Reshaping a minibinder against a YbhB/YbcL family protein

A phenylalanine on a helix stands out in a binding site otherwise built from strands and loops, where small and hydrophobic side chains lie among acidic ones. The site belongs to a YbhB/YbcL family Raf kinase inhibitor-like protein from Streptacidiphilus, and the binder is a helical protein of 70 residues. All structures and effects described here come from computation, not experiment.

Target sequence: MHRTTVRTAALVAPLLALAGCGSSSAPAQSSTPAAITLTSSAFADSQTIPTQYTCSGTGTIPPLSWTGVPKDTAWLALYMEDTSAADLTHWYTVEIPAGTTGVTEGQQPQGHIVTTYLPPCPEGGTEDDYVFTVYALPKGYSPTKIGKVIAFDPTGLHAHAIGEGTLTGTFYRKP

Starting binder: QEEKEEQERIYEYYAKQARQKYKEFKNLPEEEFKKKMREFQQELVANIDDIEVLRELYDLMKRLARERKR

A model of the two together, with the target as the first chain:
């Protein structure tokens, strides 16, 4: 098992909007981020995620590989969302070293964990789409220091990324 | 035994909040609804270390999101 519970909601310190609304301080990057190629040796883009990486199996972290990270990258973010269920977050790691080129099967990448890997787990009798994204972030755009939570909205990552690549997998969960 | 009861207590505490937030957000425009629900997910991760409890709460949130579309 298992991590034991954390009781202390230390502080949900409000994000201070004094620096102007939506002004995350880092300037927006160029108009077109570089295309990162994100793949998995376990499934092809738009294909079924094998059961072992889902709640119907062991929930193992899938293998991922990427190329095309821009030279000026300070750190990477890895994000996974269920686009069939309100884009809810299933995996989110920031401050991944810029030289990282993938995720070894079953291994959490180095970095700061915002959301641990929560395996694909659609409602019974449904099929959901899961989109993995790797973002390359420039020097000067860094995570906030609010409690234990890094309050990065994925919209902020997309707006500031100098490189980006996606991979989609699907999964149907029996009723 | 005590840990299982603690897990259930934590689940119920945050499940109640999830339902309350859903009622508050369900009539928002789609993109704003998604943003609010993701902000709540970040709160869950900040306060809950138990992966099984987090998974159950995420399952609830996905069911609520689907109910919104009906």
């Amino acid at each position: 098992m298992h991590r034991t519970t954390v009781r202390t909601a230390a502080l949900v310190a409000p994000l201070l909007a004094l620096a102007g609304c939506g002004s995350s301080s880092a300037p927006a990057q160029s108009s077109t981020p570089a295309a990162i190629t994100l793949t998995s040796s376990a499934f092809a883009d738009s294909q079924t995620i094998p059961t072992q990486y889902t709640c119907s199996g062991t929930g193992t972290i899938p293998p991922l590989s990427w190329t095309g990270v821009p030279k000026d990258t300070a750190w990477l973010a890895l994000y996974m969302e269920d686009t069939s269920a309100a884009d809810l977050t299933h995996w989110y790691t920031v401050e991944i070293p810029a030289g990282t080129t993938g995720v070894t099967e079953g291994q959490q990448p180095q970095g700061h964990i915002v959301t641990t890997y929560l395996p694909p787990c659609p409602e019974g009798g449904t099929e959901d789409d899961y989109v993995f994204t790797v973002y390359a972030l420039p020097k000067g755009y860094s995570p906030t220091k609010i409690g234990k939570v890094i309050a990065f909205d994925p919209t902020g990552l997309h707006a500031h990324a100098i490189g980006e690549g996606t991979l989609t997998g699907t999964f149907y969960r029996k009723p | 035994q005590e840990e299982k009861e603690e897990q259930e207590r934590i689940y119920e505490y945050y499940a109640k909040q999830a339902r309350q937030k859903y009622k508050e957000f369900k009539n928002l425009p789609e993109e704003e609804f998604k943003k609010k629900m993701r902000e709540f997910q970040q709160e869950l991760v900040a306060n809950i270390d138990d992966i099984e409890v987090l998974r159950e709460l995420y399952d609830l949130m996905k069911r609520l999101a689907r109910e919104r579309k009906r």

The binder's second helix faces target residues Asp87 to Thr89 and Phe152, while its third runs past Ala85, Leu118 and the acidic Glu123 and Asp128. Each candidate is made from the running best and compared with it. Replacements are always in the binder, and the residues they contact belong to the target.

The first candidate, Lys62Ala, removes a lysine that packs against Asp82, Ala85 and His90, with a salt bridge to Asp82 and a hydrogen bond to His90. Predicted binding is improved, and Ala62 is carried forward. The alanine only grazes Ala85 and Leu88, but the binder shifts, bringing its Gln41 against Phe152 and its Gln42 against Val149. The lysine's polar bonds may not have repaid the cost of stripping water from its charge.

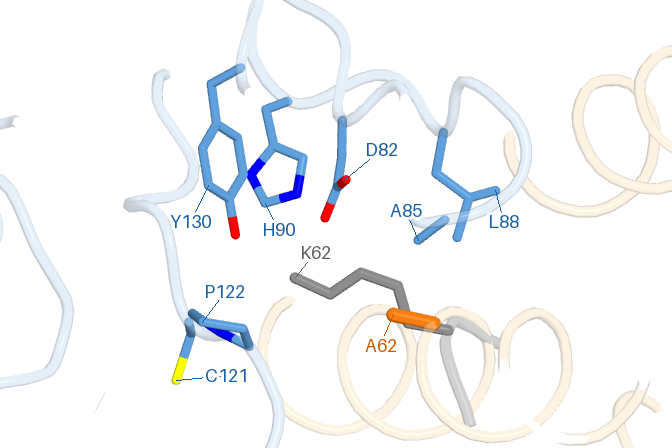
Lys62Ala near target Asp82, Ala85 and His90, with the old side chain gray, the new one orange and target residues blue. Throughout, dashed lines are the polar contacts of just the one model drawn; the discussion ignores those that don't recur across predictions.

Asp59Trp/Met61Ile/Ala65Glu/Arg66Glu alters residues that touch Cys121, Leu88, Ala85 and Asp128, respectively, the last through a salt bridge. Computed binding goes down sharply, and no reliable pose emerges. Placing new negative charges near Asp128 is a plausible cause, though the four effects cannot be separated.

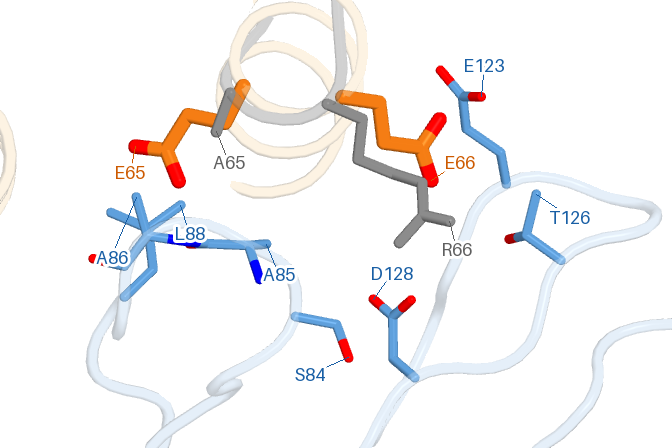
Arg66Glu and Ala65Glu, laid onto the earlier pose, near target Ala85, Glu123 and Asp128.

In Gln42Asn/Val45Met/Arg55Phe/Ala62Ser, the original glutamine hydrogen-bonds to the backbone of Ile150 and Phe152, the arginine lies on Pro119, and the valine and alanine make only light contact. This candidate is expected to be a weaker binder. Met45 and Phe55 find hydrophobic partners, but the shorter Asn42 loses the bond to Ile150, and the binder's Ile51 leaves Leu118. The added packing apparently does not make up for the losses.

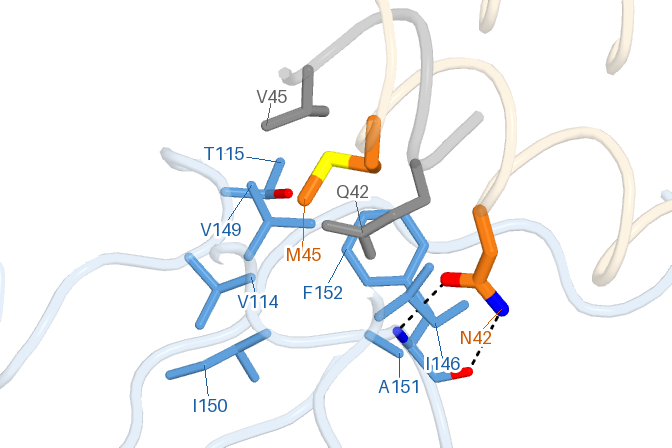
Gln42Asn and Val45Met near target Val114, Val149, Ile150 and Phe152.

Lys34Glu/Met37Leu/Gln42Trp/Ala65Ile changes the same glutamine, a lysine salt-bridged to Asp87, a methionine brushing Leu88 and an alanine against Ala85. The combination is predicted to be very damaging, and the model cannot place it with confidence. Glu34 could repel Asp87, and tryptophan may be unable to reproduce the glutamine's backbone bonds.

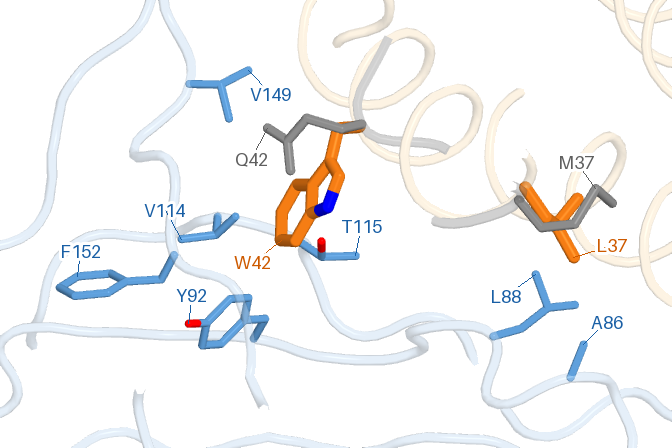
Gln42Trp and Met37Leu near target Leu88, Val149 and Phe152.

Tyr58Thr replaces an aromatic ring resting on Leu118. Computed binding goes up, so Thr58 joins Ala62 in the running best. The threonine lightly touches Leu88, Thr89, His90 and Leu118, while binder residues Arg38, Val45 and Arg55 gain packing on Leu88, Thr115 and Cys55, respectively. Although some other contacts are lost, removing the ring probably lets the helices settle more comfortably.

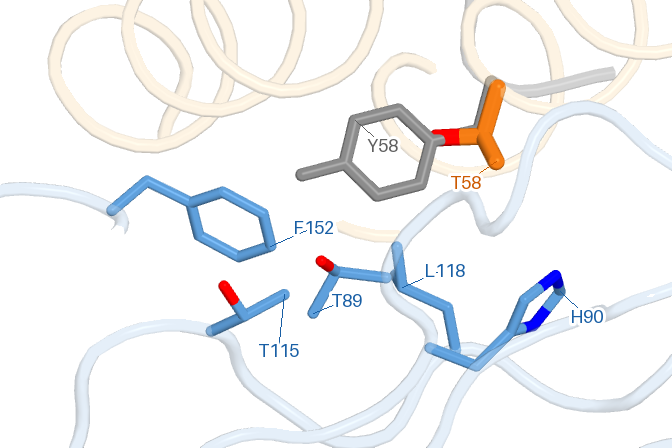
Tyr58Thr near target Thr89, His90 and Leu118.

Next comes Met37Phe/Gln41Glu/Ala46Gly/Arg63Gly. Met37 and Gln41 contact Leu88, Gln41 also hydrogen-bonds to the Thr89 backbone, the Ala46 backbone bonds to Lys148, and Arg63 lies against Glu123. Predicted binding is greatly reduced, with no dependable pose. Glutamate lacks glutamine's hydrogen-bond donor, and glycines tend to destabilize helices, so several causes are possible.

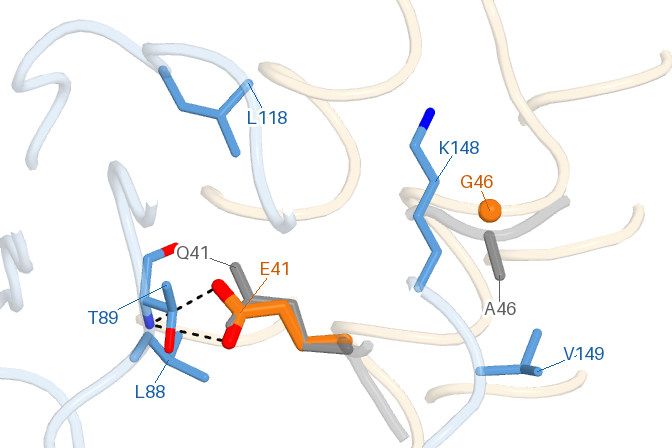
Gln41Glu and Ala46Gly near target Leu88, Thr89 and Lys148.

Ala62Lys puts lysine back in place of the alanine that skims Ala85 and Leu88, now alongside binder Thr58. The result is expected to be a weaker binder. The bonds to Asp82 and His90 return, joined by one to the Cys121 backbone, yet binder residues Arg55 and Asp59 lose their packing on Cys55 and Cys121. Lysine has now fared worse than alanine in two backgrounds, suggesting that it costs more to accommodate here than its bonds return.

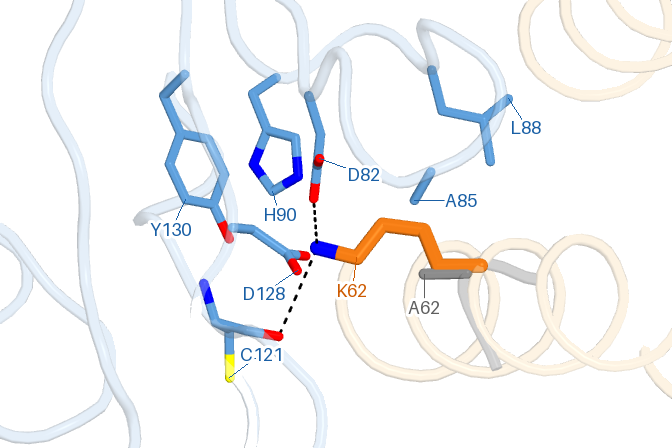
Ala62Lys near target Asp82, His90 and Cys121.

Arg55Leu/Met61Leu/Arg63Lys/Arg70Lys involves an arginine against Cys55, Pro119 and Cys121, a methionine on Leu88, and two arginines at Glu123. Predicted binding is essentially unchanged, and the running best stands. Leu55 covers Leu118, Pro119 and Cys121, Leu61 and Lys63 keep their predecessors' partners, and Lys70 has no lasting contact. Similar packing seems to be available from different side chains.

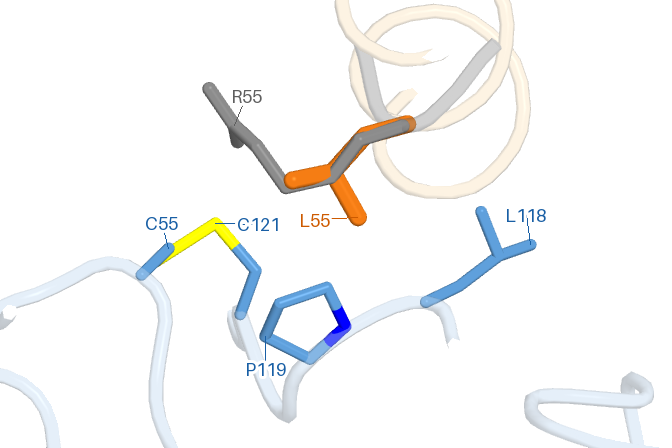
Arg55Leu near target Cys55, Leu118, Pro119 and Cys121.

Ala62Ile puts a branched hydrophobic group where alanine just reaches Ala85 and Leu88. Computed binding goes down. The isoleucine packs on Ala85, but binder Arg38 loses Leu88 and binder Arg55 loses Cys55. Bulk so close to the backbone may disturb how the helix sits.

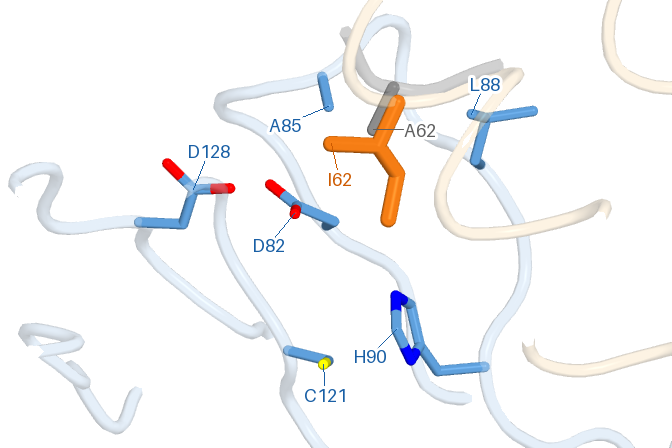
Ala62Ile near target Asp82, Ala85 and Leu88.

Met61Leu, taken alone, exchanges the side chain lying on Leu88. It is predicted to be tolerated, with no clear gain, and is not retained here. Leucine makes the same contact, so either hydrophobic residue appears to serve.

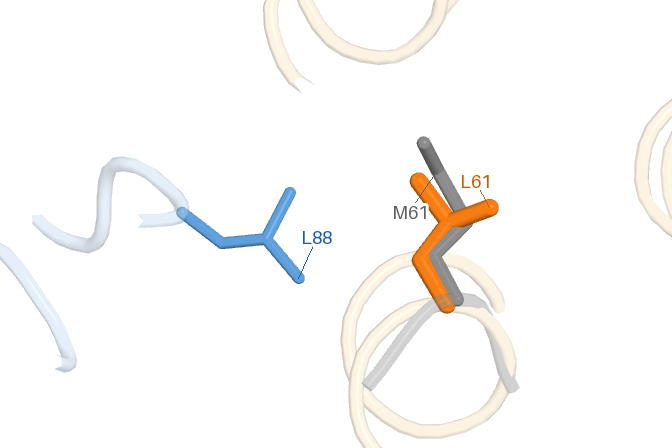
Met61Leu beside target Leu88.

Arg38Tyr removes an arginine that forms a salt bridge with Glu81 and packs on Asp87 and Leu88. Computed binding stays about level, and the arginine is kept. Tyrosine instead hydrogen-bonds to the Phe152 backbone and rests on Pro154, presumably an even trade.

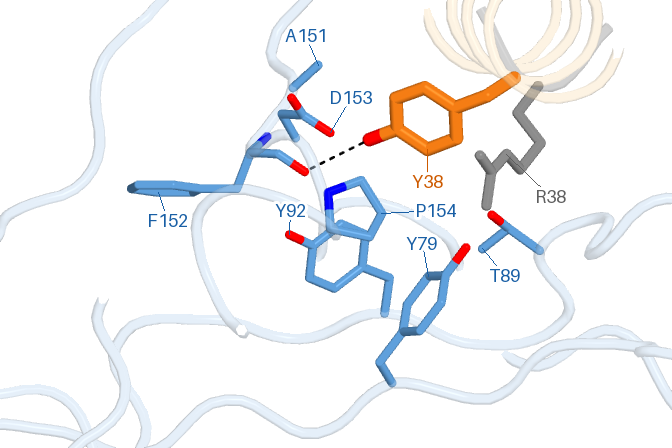
Arg38Tyr near target Phe152, Asp153 and Pro154.

Arg38His gives up the same arginine contacts for a smaller ring. Predicted binding is reduced. Histidine bonds to the Asp87 backbone and packs on Asp87, Leu88 and Phe152. Since tyrosine also lacks the salt bridge, the contacts do not readily explain the difference.

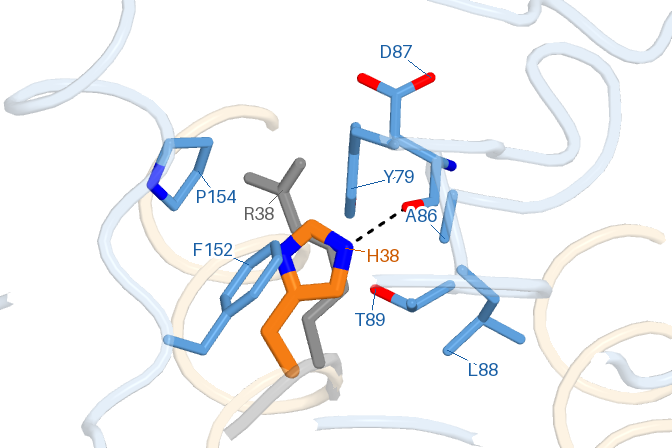
Arg38His near target Asp87, Leu88 and Phe152.

Ala46Val/Arg55Lys/Thr58Ile/Ala62Ile alters the alanine bonded to Lys148, the arginine on Cys55, Pro119 and Cys121, and the two small residues near Leu88. This set is predicted to be damaging. The pose shifts, leaving Val46 on Val149, Lys55 on Leu118, Ile58 barely at Leu118 and Ile62 on Ala85. Ile62 was unfavorable alone and may account for part of the loss.

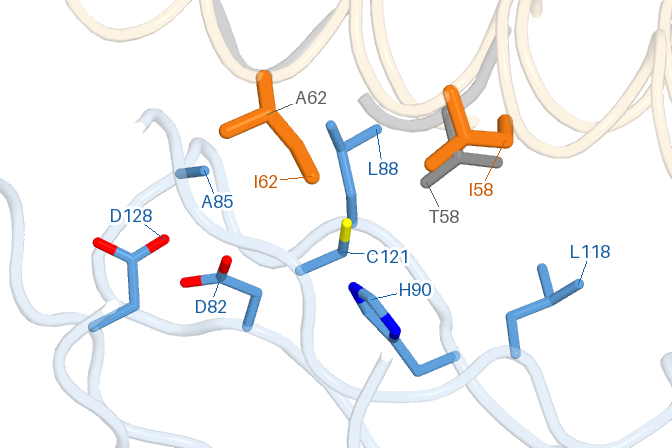
Ala62Ile and Thr58Ile near target Ala85, Leu88 and Leu118.

In Leu54Arg/Ala65Val/Arg66Asn/Lys69Arg, the original Arg66 forms a salt bridge with Asp128, while the other three make slight contact with Leu118, Ala85, Ala86 or Ser84. The candidate is expected to be a much weaker binder. Val65 packs on Ala85 and Ala86 and Arg69 bonds to the Ser84 backbone, but Asn66 loses the salt bridge and Arg54 hardly touches the target. The missing charge pair is one likely contributor.

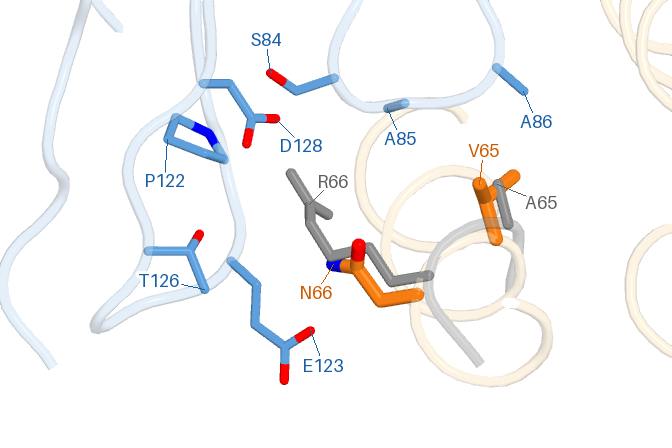
Arg66Asn and Ala65Val near target Ala85, Ala86, Glu123 and Asp128.

Arg66Tyr changes only the arginine paired with Asp128. Computed binding goes down. Tyrosine packs on Glu123 and hydrogen-bonds to Asp128, but a neutral donor seems a poor substitute for a positive charge in this acidic patch. That reading also fits the candidates carrying Glu66 and Asn66.

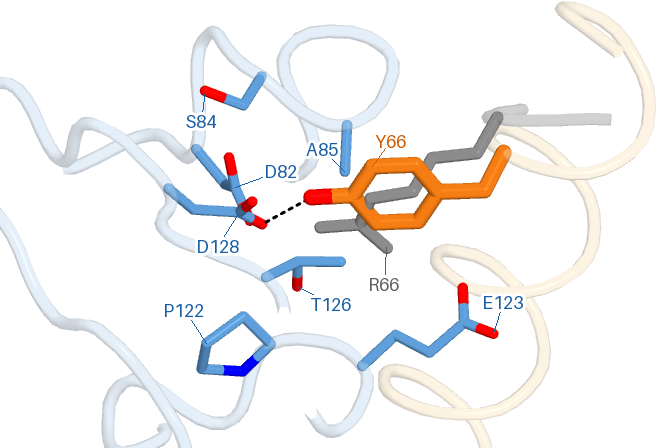
Arg66Tyr near target Glu123, Thr126 and Asp128.

Arg55Gln/Asp59Val/Met61Leu/Ala62Arg replaces the arginine on Cys55, Pro119 and Cys121, an aspartate on Cys121, the methionine on Leu88 and the alanine near Ala85. The combination is predicted to be advantageous and becomes the running best. Gln55 makes little contact, Val59 packs on Cys121, and Leu61 stays on Leu88. Arg62 lies along Ala85 and Pro122, hydrogen-bonds to Thr126 and forms a salt bridge with Asp128. It thus reaches different polar partners from lysine, which may explain the contrast. Removing the charge at binder position 59 could also help, and neither replacement is tested alone.

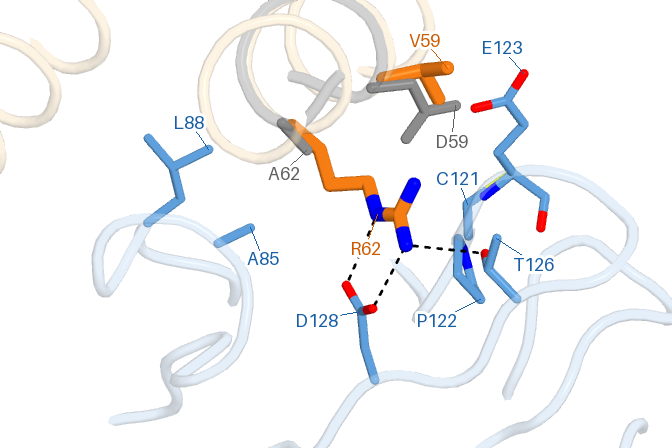
Ala62Arg and Asp59Val near target Cys121, Pro122, Thr126 and Asp128.

The best design overall therefore carries Arg55Gln/Tyr58Thr/Asp59Val/Met61Leu/Ala62Arg. Its interface is modelled with confidence, and its predicted binding is much improved over the start.

Final binder: QEEKEEQERIYEYYAKQARQKYKEFKNLPEEEFKKKMREFQQELVANIDDIEVLQELTVLLRRLARERKR

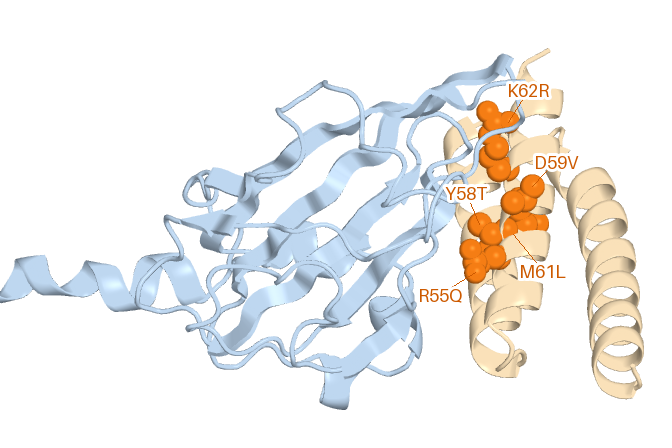
The final complex, with the target pale blue, the binder pale orange and side chains that differ from the start as orange spheres.

For this target, the predictions favor positive charge facing the exposed acids, with binder Arg62 and Arg66 at Asp128 and binder Lys34 and Arg38 at Asp87. The evidence is most direct at position 66, while position 38 also accepts tyrosine. Between these charged groups, the favored design keeps Gln41 bonded to the target's Thr89 backbone and Gln42 against its Phe152, although neither glutamine is tested in isolation.

The remaining packing suits modest side chains: threonine at binder position 58 and leucine at 54 against Leu118, leucine or methionine at 61 against Leu88, and valines at 45 and 59 against Thr115 and Cys121. The predictions disfavor tyrosine at 58 or 66, histidine at 38, and lysine or isoleucine at 62, where alanine does better than either. Less directly, they warn against acidic residues facing the target's aspartates.